The target is a transcriptional regulator with an XRE-family helix-turn-helix domain from Litorivivens, possibly just one domain of the full protein. The binder is a nanobody, numbered sequentially rather than by an antibody scheme. All structures and binding effects here are computed, not measured.

Target: MNQKVKATKSERAAVVAEAVLETAHLLGMKDKTLAEVLGLSPGMVSNLRHGKAELEEGKHPFEMAVALIRIYRSLAGIVGLQEKHLRGWFNAHNADLGAVPAELVRKPQGLFTTLTYLDSHRAII

Starting nanobody: EVQLVESGGGVVQPGGSLRLSCVASRIIVSKRRMAWYRQTPGNQRDWLATILPDGELGYADSVKGRFTVSRDNAKNTVYLQMNSLRPEDTALYYCRDINYSYWGQGTLVTVSS

A model of the two together, with the target as the first chain:
């Protein structure tokens, strides 16, 4: 019983894959864009969705997926869980970032800049 | 703990049909990404077909047009309808919730004249 409390690497990767696919849906992100964020082909994103392929913990696509999920969680804490509010923020020009967050996340530097920005806006001073 | 029980395998002649069943407990199959795989001796498991919560279906090229995945939500069961069976379809067949690494014993399909 206690051994089932900890997830294996395969189980953790499966949870991350499900979460990032749901995150992309909630943010209104198409598979082509999600593939770009993860450093995968659009065909590989489809394979992940259907269980033909899996993410691998410790690899680049897994780390990008974790970052995007964290962006969603931080954003939801600021604007709430409604898709309209999430997508509204994500697709609007942000003066502090000097860009549209949906465009920033397509590249790793922009992805982590967006994450850091959102995390700093959840801090209590 | 999730449990998935595959059944409906058997011996069939080429060109024949079988319907496999996957009865689930502790999950609701209509809310999960459910998939079928098969394995031959000495090889890795191959993905065959998927049914998503919204009803979207996916098929491997090797089975497209011959196999159909479906579910019966009242019975909490996923099906694989296999038509036009070929000797190369001989394998151990598994059902899976894609989010879990659980693999049951599977159900054996043998296609032989």
């Amino acid at each position: 019983m206690n051994q089932k409390v900890k997830a294996t690497k395969s189980e953790r990767a499966a949870v991350v894959a499900e979460a990032v696919l749901e995150t992309a849906h909630l943010l209104g992100m198409k598979d082509k864009t999600l593939a770009e964020v993860l450093g995968l082909s659009p065909g590989m994103v489809s394979n992940l969705r259907h269980g033909k392929a899996e993410l691998e913990e410790g690899k680049h696509p897994f780390e990008m997926a974790v970052a995007l999920i964290r962006i969603y969680r931080s954003l939801a804490g600021i604007v709430g869980l409604q898709e309209k509010h999430l997508r509204g923020w994500f697709n609007a020009h942000n003066a502090d970032l000097g860009a549209v967050p949906a465009e920033l996340v397509r590249k790793p530097q922009g992805l982590f800049t967006t994450l850091t920005y959102l995390d700093s806006h959840r801090a209590i001073i | 703990e999730v449990q998935l029980v595959e059944s409906g395998g058997g011996v069939v002649q080429p060109g024949g049909s079988l319907r496999l069943s996957c009865v689930a407990s502790r999950i609701i199959v209509s809310k999960r990404r459910m998939a079928w795989y098969r394995q031959t001796p000495g090889n890795q498991r191959d993905w065959l077909a998927t049914i998503l919560p919204d009803g979207e279906l996916g098929y491997a090229d090797s089975v497209k047009g011959r196999f159909t995945v479906s579910r019966d939500n009242a019975k909490n069961t996923v099906y694989l309808q296999m038509n036009s069976l070929r000797p190369e379809d001989t394998a151990l067949y598994y059902c899976r919730d894609i989010n879990y690494s659980y693999w049951g014993q599977g159900t054996l399909v043998t296609v032989s004249s």

The target's site combines a helical face from Ser10 to Glu22, the helix end at Leu48, Arg49 and His50, and the loop bearing Gly51, Lys52 and Glu54. Each candidate makes swaps in the parent, the best nanobody so far.

## Candidate 1: positions 33 and 98

Glycine in place of Arg33 and threonine in place of Ile98 leave this candidate far behind in the prediction. Arg33 hydrogen-bonds to the target backbone at Leu48 and Arg49, which glycine cannot reach, and Ile98 rests against the target's His50 and Gly51. With both changed, no reliable pose emerges.

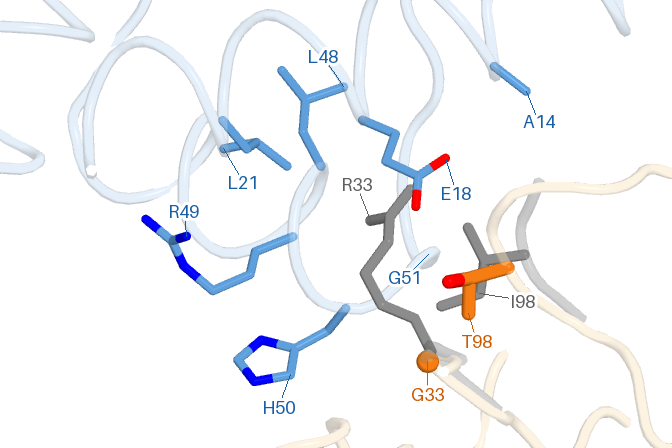
Gly33 and Thr98 overlaid on the parent's pose near target Leu48 to Gly51, with old side chains gray, new ones orange and target residues blue. Each close-up shows one of several predicted models, with close polar atoms joined by dashes; the text goes by what most predictions agree on, which may be fewer bonds.

## Candidate 2: positions 50 and 52

With isoleucine in place of Thr50 and tyrosine in place of Leu52, predicted affinity falls sharply. In the parent, both touch the target's His50, and Thr50 hydrogen-bonds to its backbone. Isoleucine lacks a hydroxyl and tyrosine adds bulk; either could explain the uncertain docking.

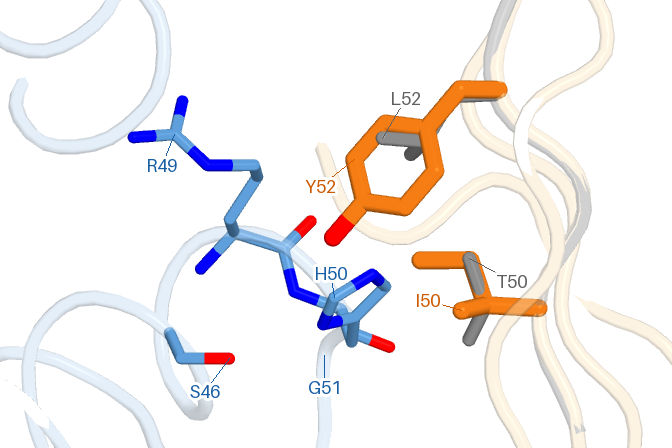
Ile50 and Tyr52 on the parent's pose, near target Arg49 and His50.

## Candidate 3: positions 33 and 52

Serine in place of Arg33, with asparagine in place of Leu52, badly underperforms in silico. The complex becomes ill-defined, perhaps because small polar side chains replace neither arginine's reach nor leucine's packing against the target's Arg49 and His50.

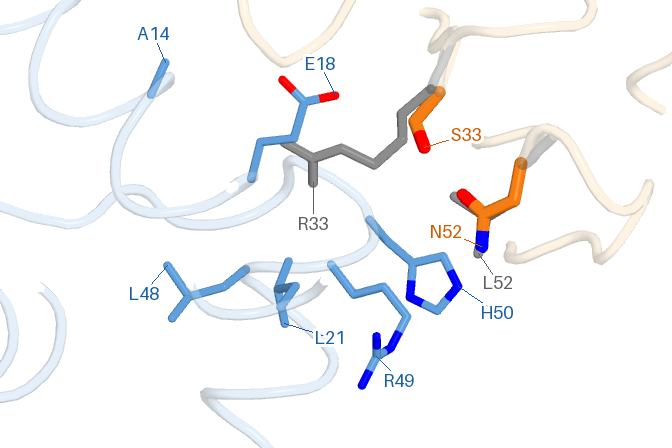
Ser33 and Asn52 on the parent's pose, near target Leu48 to His50.

## Candidate 4: positions 33 and 52

Given tryptophan in place of Arg33 and serine in place of Leu52, the modelled interaction gets weaker. The same parental contacts are at stake, and again no pose is convincing. Why the setback is smaller is unclear.

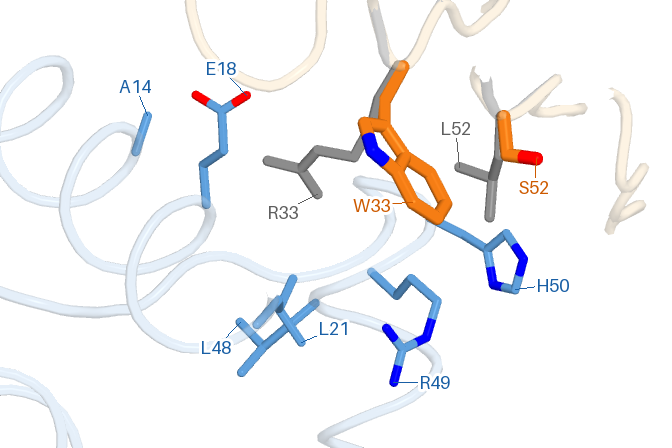
Trp33 and Ser52 on the parent's pose, near target Leu48 to His50.

## Candidate 5: positions 58 and 101

Leucine in place of Gly58 and histidine in place of Ser101 give what is expected to be a much weaker binder. Gly58 grazes the target's His50, while Ser101 hydrogen-bonds to the target's Ser10. Crowding at either spot might explain why the placement becomes unreliable.

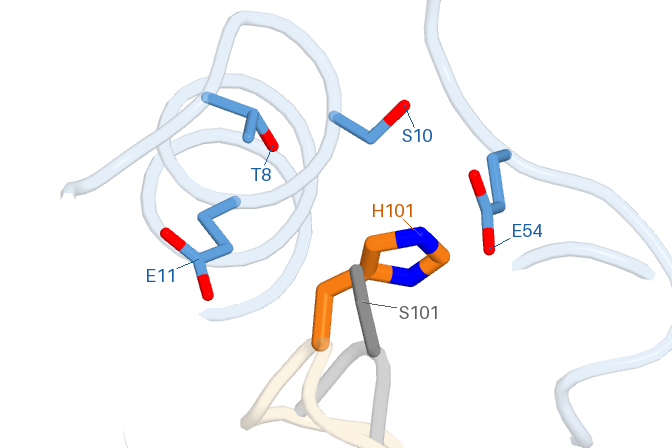
His101 near target Ser10, Glu11 and Glu54.

## Candidate 6: positions 52 and 99

Tryptophan in place of both Leu52 and Asn99 makes predicted affinity fall steeply. Leu52's packing and Asn99's hydrogen bond to the target's Glu18 give way to an uncertain pose, suggesting that at least one ring does not fit.

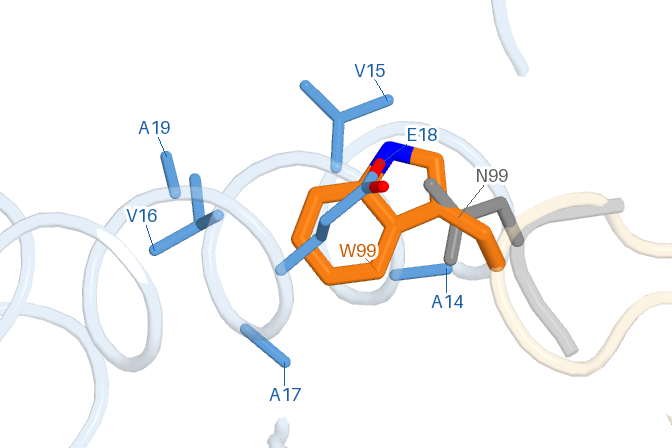
Trp99 on the parent's pose, near target Ala14, Val15 and Glu18.

## Candidate 7: positions 96 and 101

With serine in place of Arg96 and aspartate in place of Ser101, the candidate comes out far behind in the prediction. No dependable complex forms. The swaps remove Arg96's salt bridge partner from the target's Glu54 and put an acid near the target's Glu11, both plausibly costly.

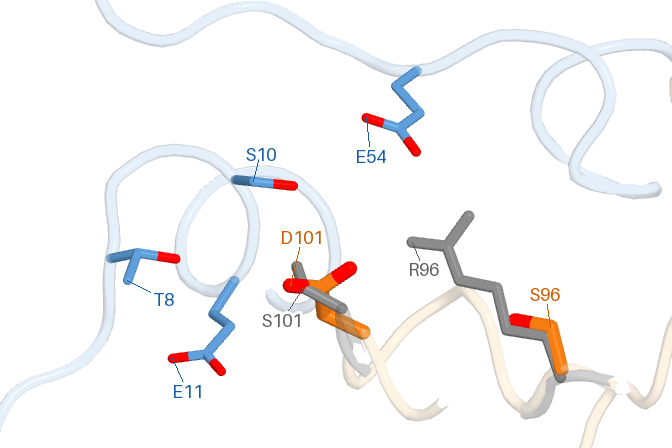
Ser96 and Asp101 on the parent's pose, near target Ser10, Glu11 and Glu54.

## Candidate 8: positions 32 and 99

Asparagine in place of Arg32 and serine in place of Asn99 make the modelled interaction much stronger. Arg32 only brushes the target's Glu18, and Asn32 makes no lasting contact. Ser99 keeps the hydrogen bond to Glu18 and also packs against it. The binder's Arg33 gains a salt bridge to Glu18, perhaps because serine leaves room, and its Trp47 now touches the target's Gly51. This becomes the parent.

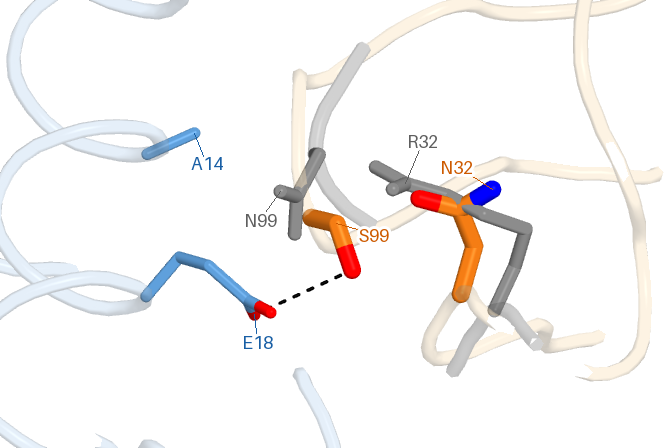
Asn32 and Ser99 with target Ala14 and Glu18.

## Candidate 9: positions 33 and 96

Lysine in place of Arg33, with tryptophan in place of Arg96, underperforms heavily in silico, and the pose is unresolved. Lysine keeps the charge but may not serve the target's Glu18 and backbone together as arginine does. Tryptophan cannot salt-bridge the target's Glu54.

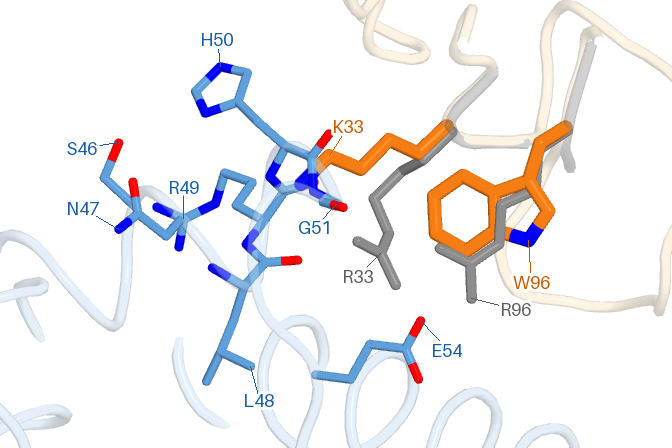
Lys33 and Trp96 on the parent's pose, near target Leu48, Arg49 and Glu54.

## Candidate 10: positions 53 and 100

Predicted affinity rises with lysine in place of Pro53 and arginine in place of Tyr100. Where proline has no stable contact, Lys53 adds another salt bridge to the target's Glu18. Arg100 trades tyrosine's packing on the target's Val15 for glancing contacts with Glu11 and Ala14, and the binder's Glu56 loses its hydrogen bond to the target's His50. Added positive charge probably suits this acidic helix. Both swaps carry forward.

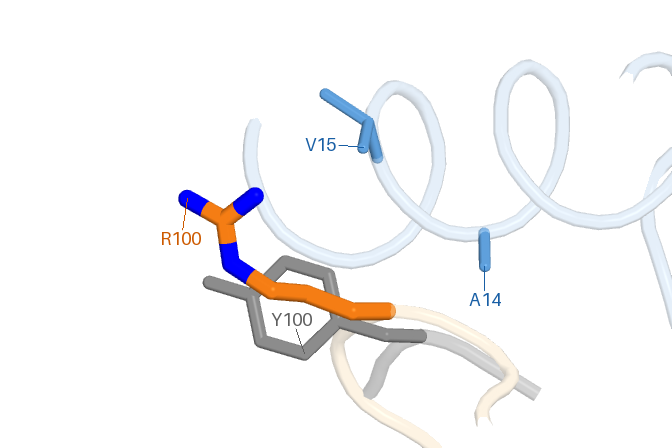
Arg100 beside target Ala14 and Val15.

## Candidate 11: positions 50 and 99

Aspartate in place of Thr50 and arginine in place of Ser99 yield an expected binder far weaker than the parent. Docking is no longer well defined. Aspartate cannot donate Thr50's hydrogen bond, and arginine, though opposite in charge to the target's Glu18, may be too long for serine's spot.

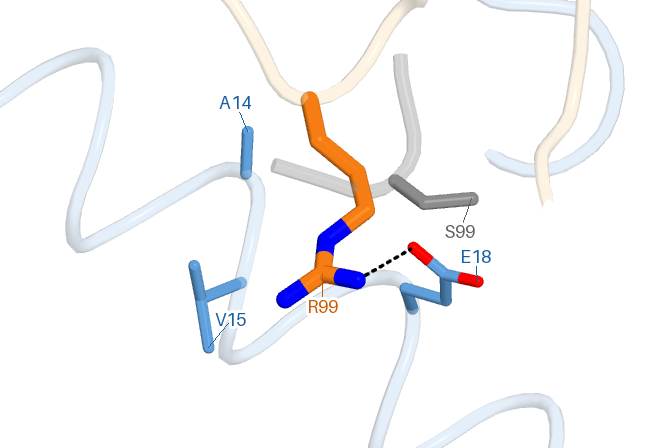
Arg99 near target Ala14, Val15 and Glu18.

## Candidate 12: positions 50 and 99

Tyrosine in place of Thr50 and asparagine in place of Ser99 put the candidate far behind in the prediction, without a credible pose. Asn99 bonds to the target's Glu18 in the starting design, so tyrosine's bulk against the target's His50 is the likelier disruption.

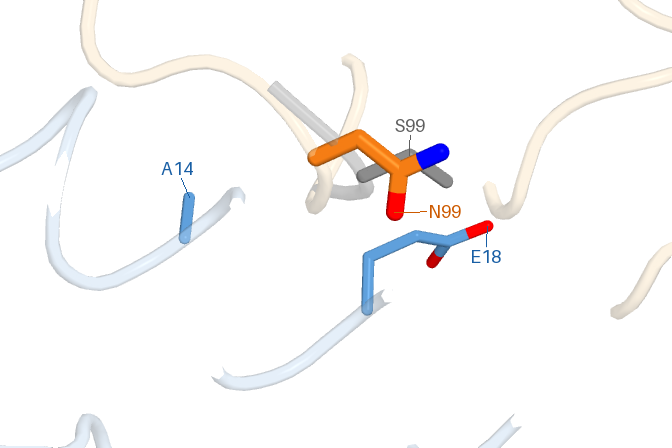
Asn99 on the parent's pose, near target Ala14 and Glu18.

## Candidate 13: positions 32 and 98

With arginine in place of Asn32 and valine in place of Ile98, the candidate outperforms its parent in silico. Neither residue at 32 holds a contact, and Val98 keeps the packing on the target's Gly51 while dropping His50, so contacts do not explain the gain. Arginine's return does suggest that Ser99 drove the advance in candidate 8. This is the new parent.

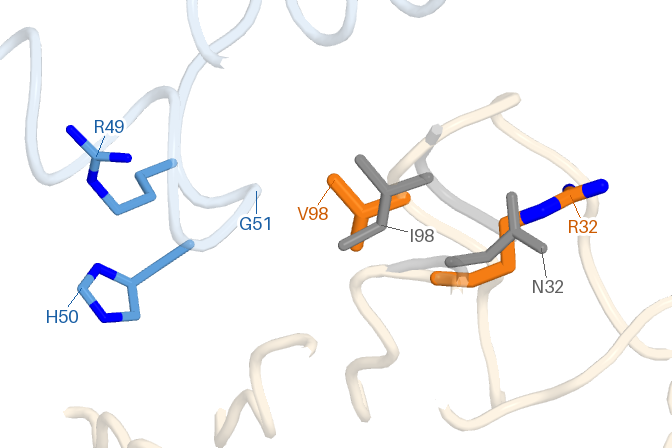
Arg32 and Val98 with target Arg49, His50 and Gly51.

## Candidate 14: positions 99 and 101

The modelled interaction gets much weaker with valine in place of Ser99 and lysine in place of Ser101. Val99 packs against the target's Val15 and Glu18, and Lys101 touches Ser10 and Glu11 and salt-bridges Glu54. But the hydrogen bonds to the target's Glu18 and Ser10 are gone, and the new contacts apparently cannot compensate.

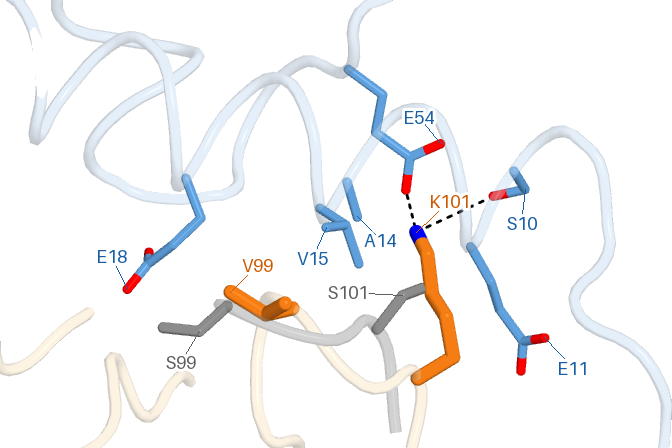
Val99 and Lys101 with target Ser10, Glu11, Val15, Glu18 and Glu54.

## Candidate 15: positions 58 and 96

Tyrosine in place of Gly58 and threonine in place of Arg96 bring a large fall in predicted affinity. No trustworthy pose remains. Tyrosine may crowd the target's His50, and threonine cannot replace the salt bridge to its Glu54.

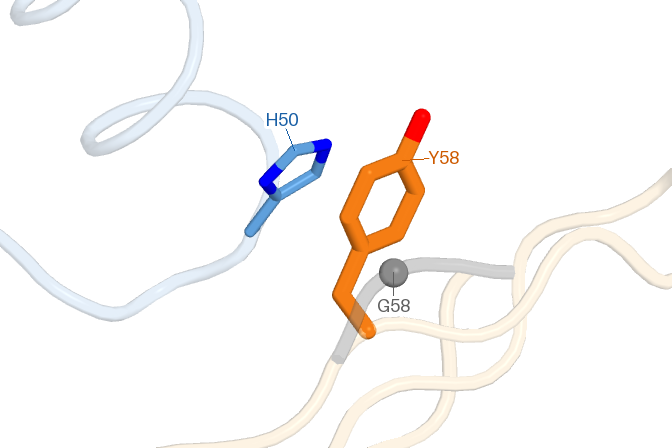
Tyr58 beside target His50.

## Candidate 16: positions 52 and 58

Valine in place of Leu52, with serine in place of Gly58, is expected to make a weaker binder. Ser58 fits, packing and hydrogen-bonding against the target's His50, but the shorter Val52 loses hold of the target's Arg49 and His50. That loss seems to outweigh the gain.

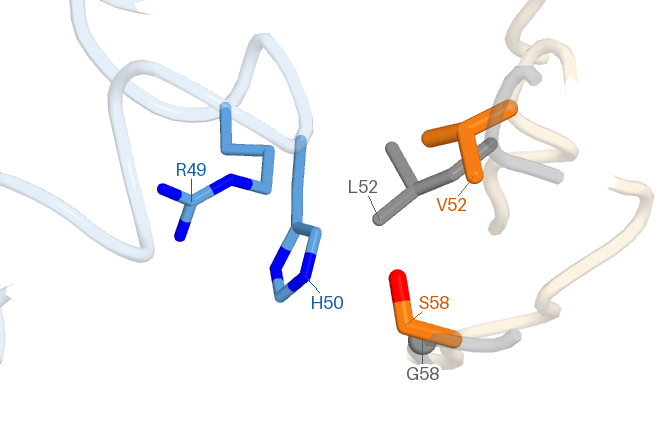
Val52 and Ser58 with target Arg49 and His50.

## Candidate 17: positions 50 and 100

Asparagine in place of Thr50 and tyrosine in place of Arg100 come out behind in the prediction. Asn50 still touches the target's His50 but misses its backbone hydrogen bond, and the binder's Trp47 stops packing there. Tyr100 regains packing on the target's Val15 but removes a positive charge near the acidic helix. Either swap could be responsible.

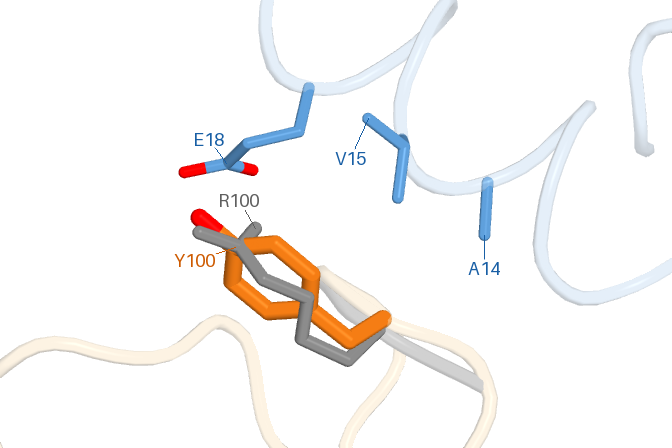
Tyr100 near target Ala14, Val15 and Glu18.

## What the target wants

Candidate 13 is the best overall, far ahead of the start in the prediction, with a confidently modelled interface. It differs from the start by Lys53, Val98, Ser99 and Arg100.

Final nanobody: EVQLVESGGGVVQPGGSLRLSCVASRIIVSKRRMAWYRQTPGNQRDWLATILKDGELGYADSVKGRFTVSRDNAKNTVYLQMNSLRPEDTALYYCRDVSRSYWGQGTLVTVSS

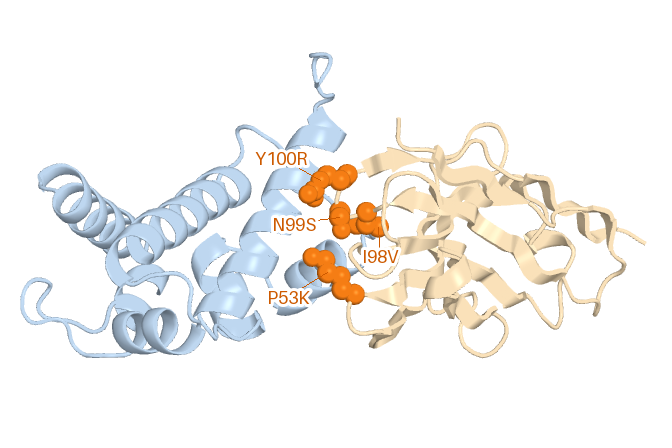
The final complex, target pale blue and binder pale orange, with side chains that differ from the start as orange spheres.

The predictions favor meeting the target's glutamates with well-placed positive charges and small hydroxyls. The binder's Arg33, Lys53 and Ser99 converge on Glu18, Arg96 pairs with Glu54, and Ser101 bonds to Ser10.

They also favor hydrogen bonds to the target backbone from Leu48 to Gly51, supplied by the binder's Arg33, Tyr37, Trp47 and Thr50. Around these sits hydrophobic packing, with the binder's Leu52 against Arg49 and His50, Trp47 against His50 and Lys52, and Val98 against Gly51.

Because swaps come in pairs, individual roles remain inferences. Still, the predictions argue against replacing the binder's Arg33, Thr50, Leu52, Arg96 or Ser101, putting bulk at 58 or 99, or trading existing hydrogen bonds for extra packing or charge.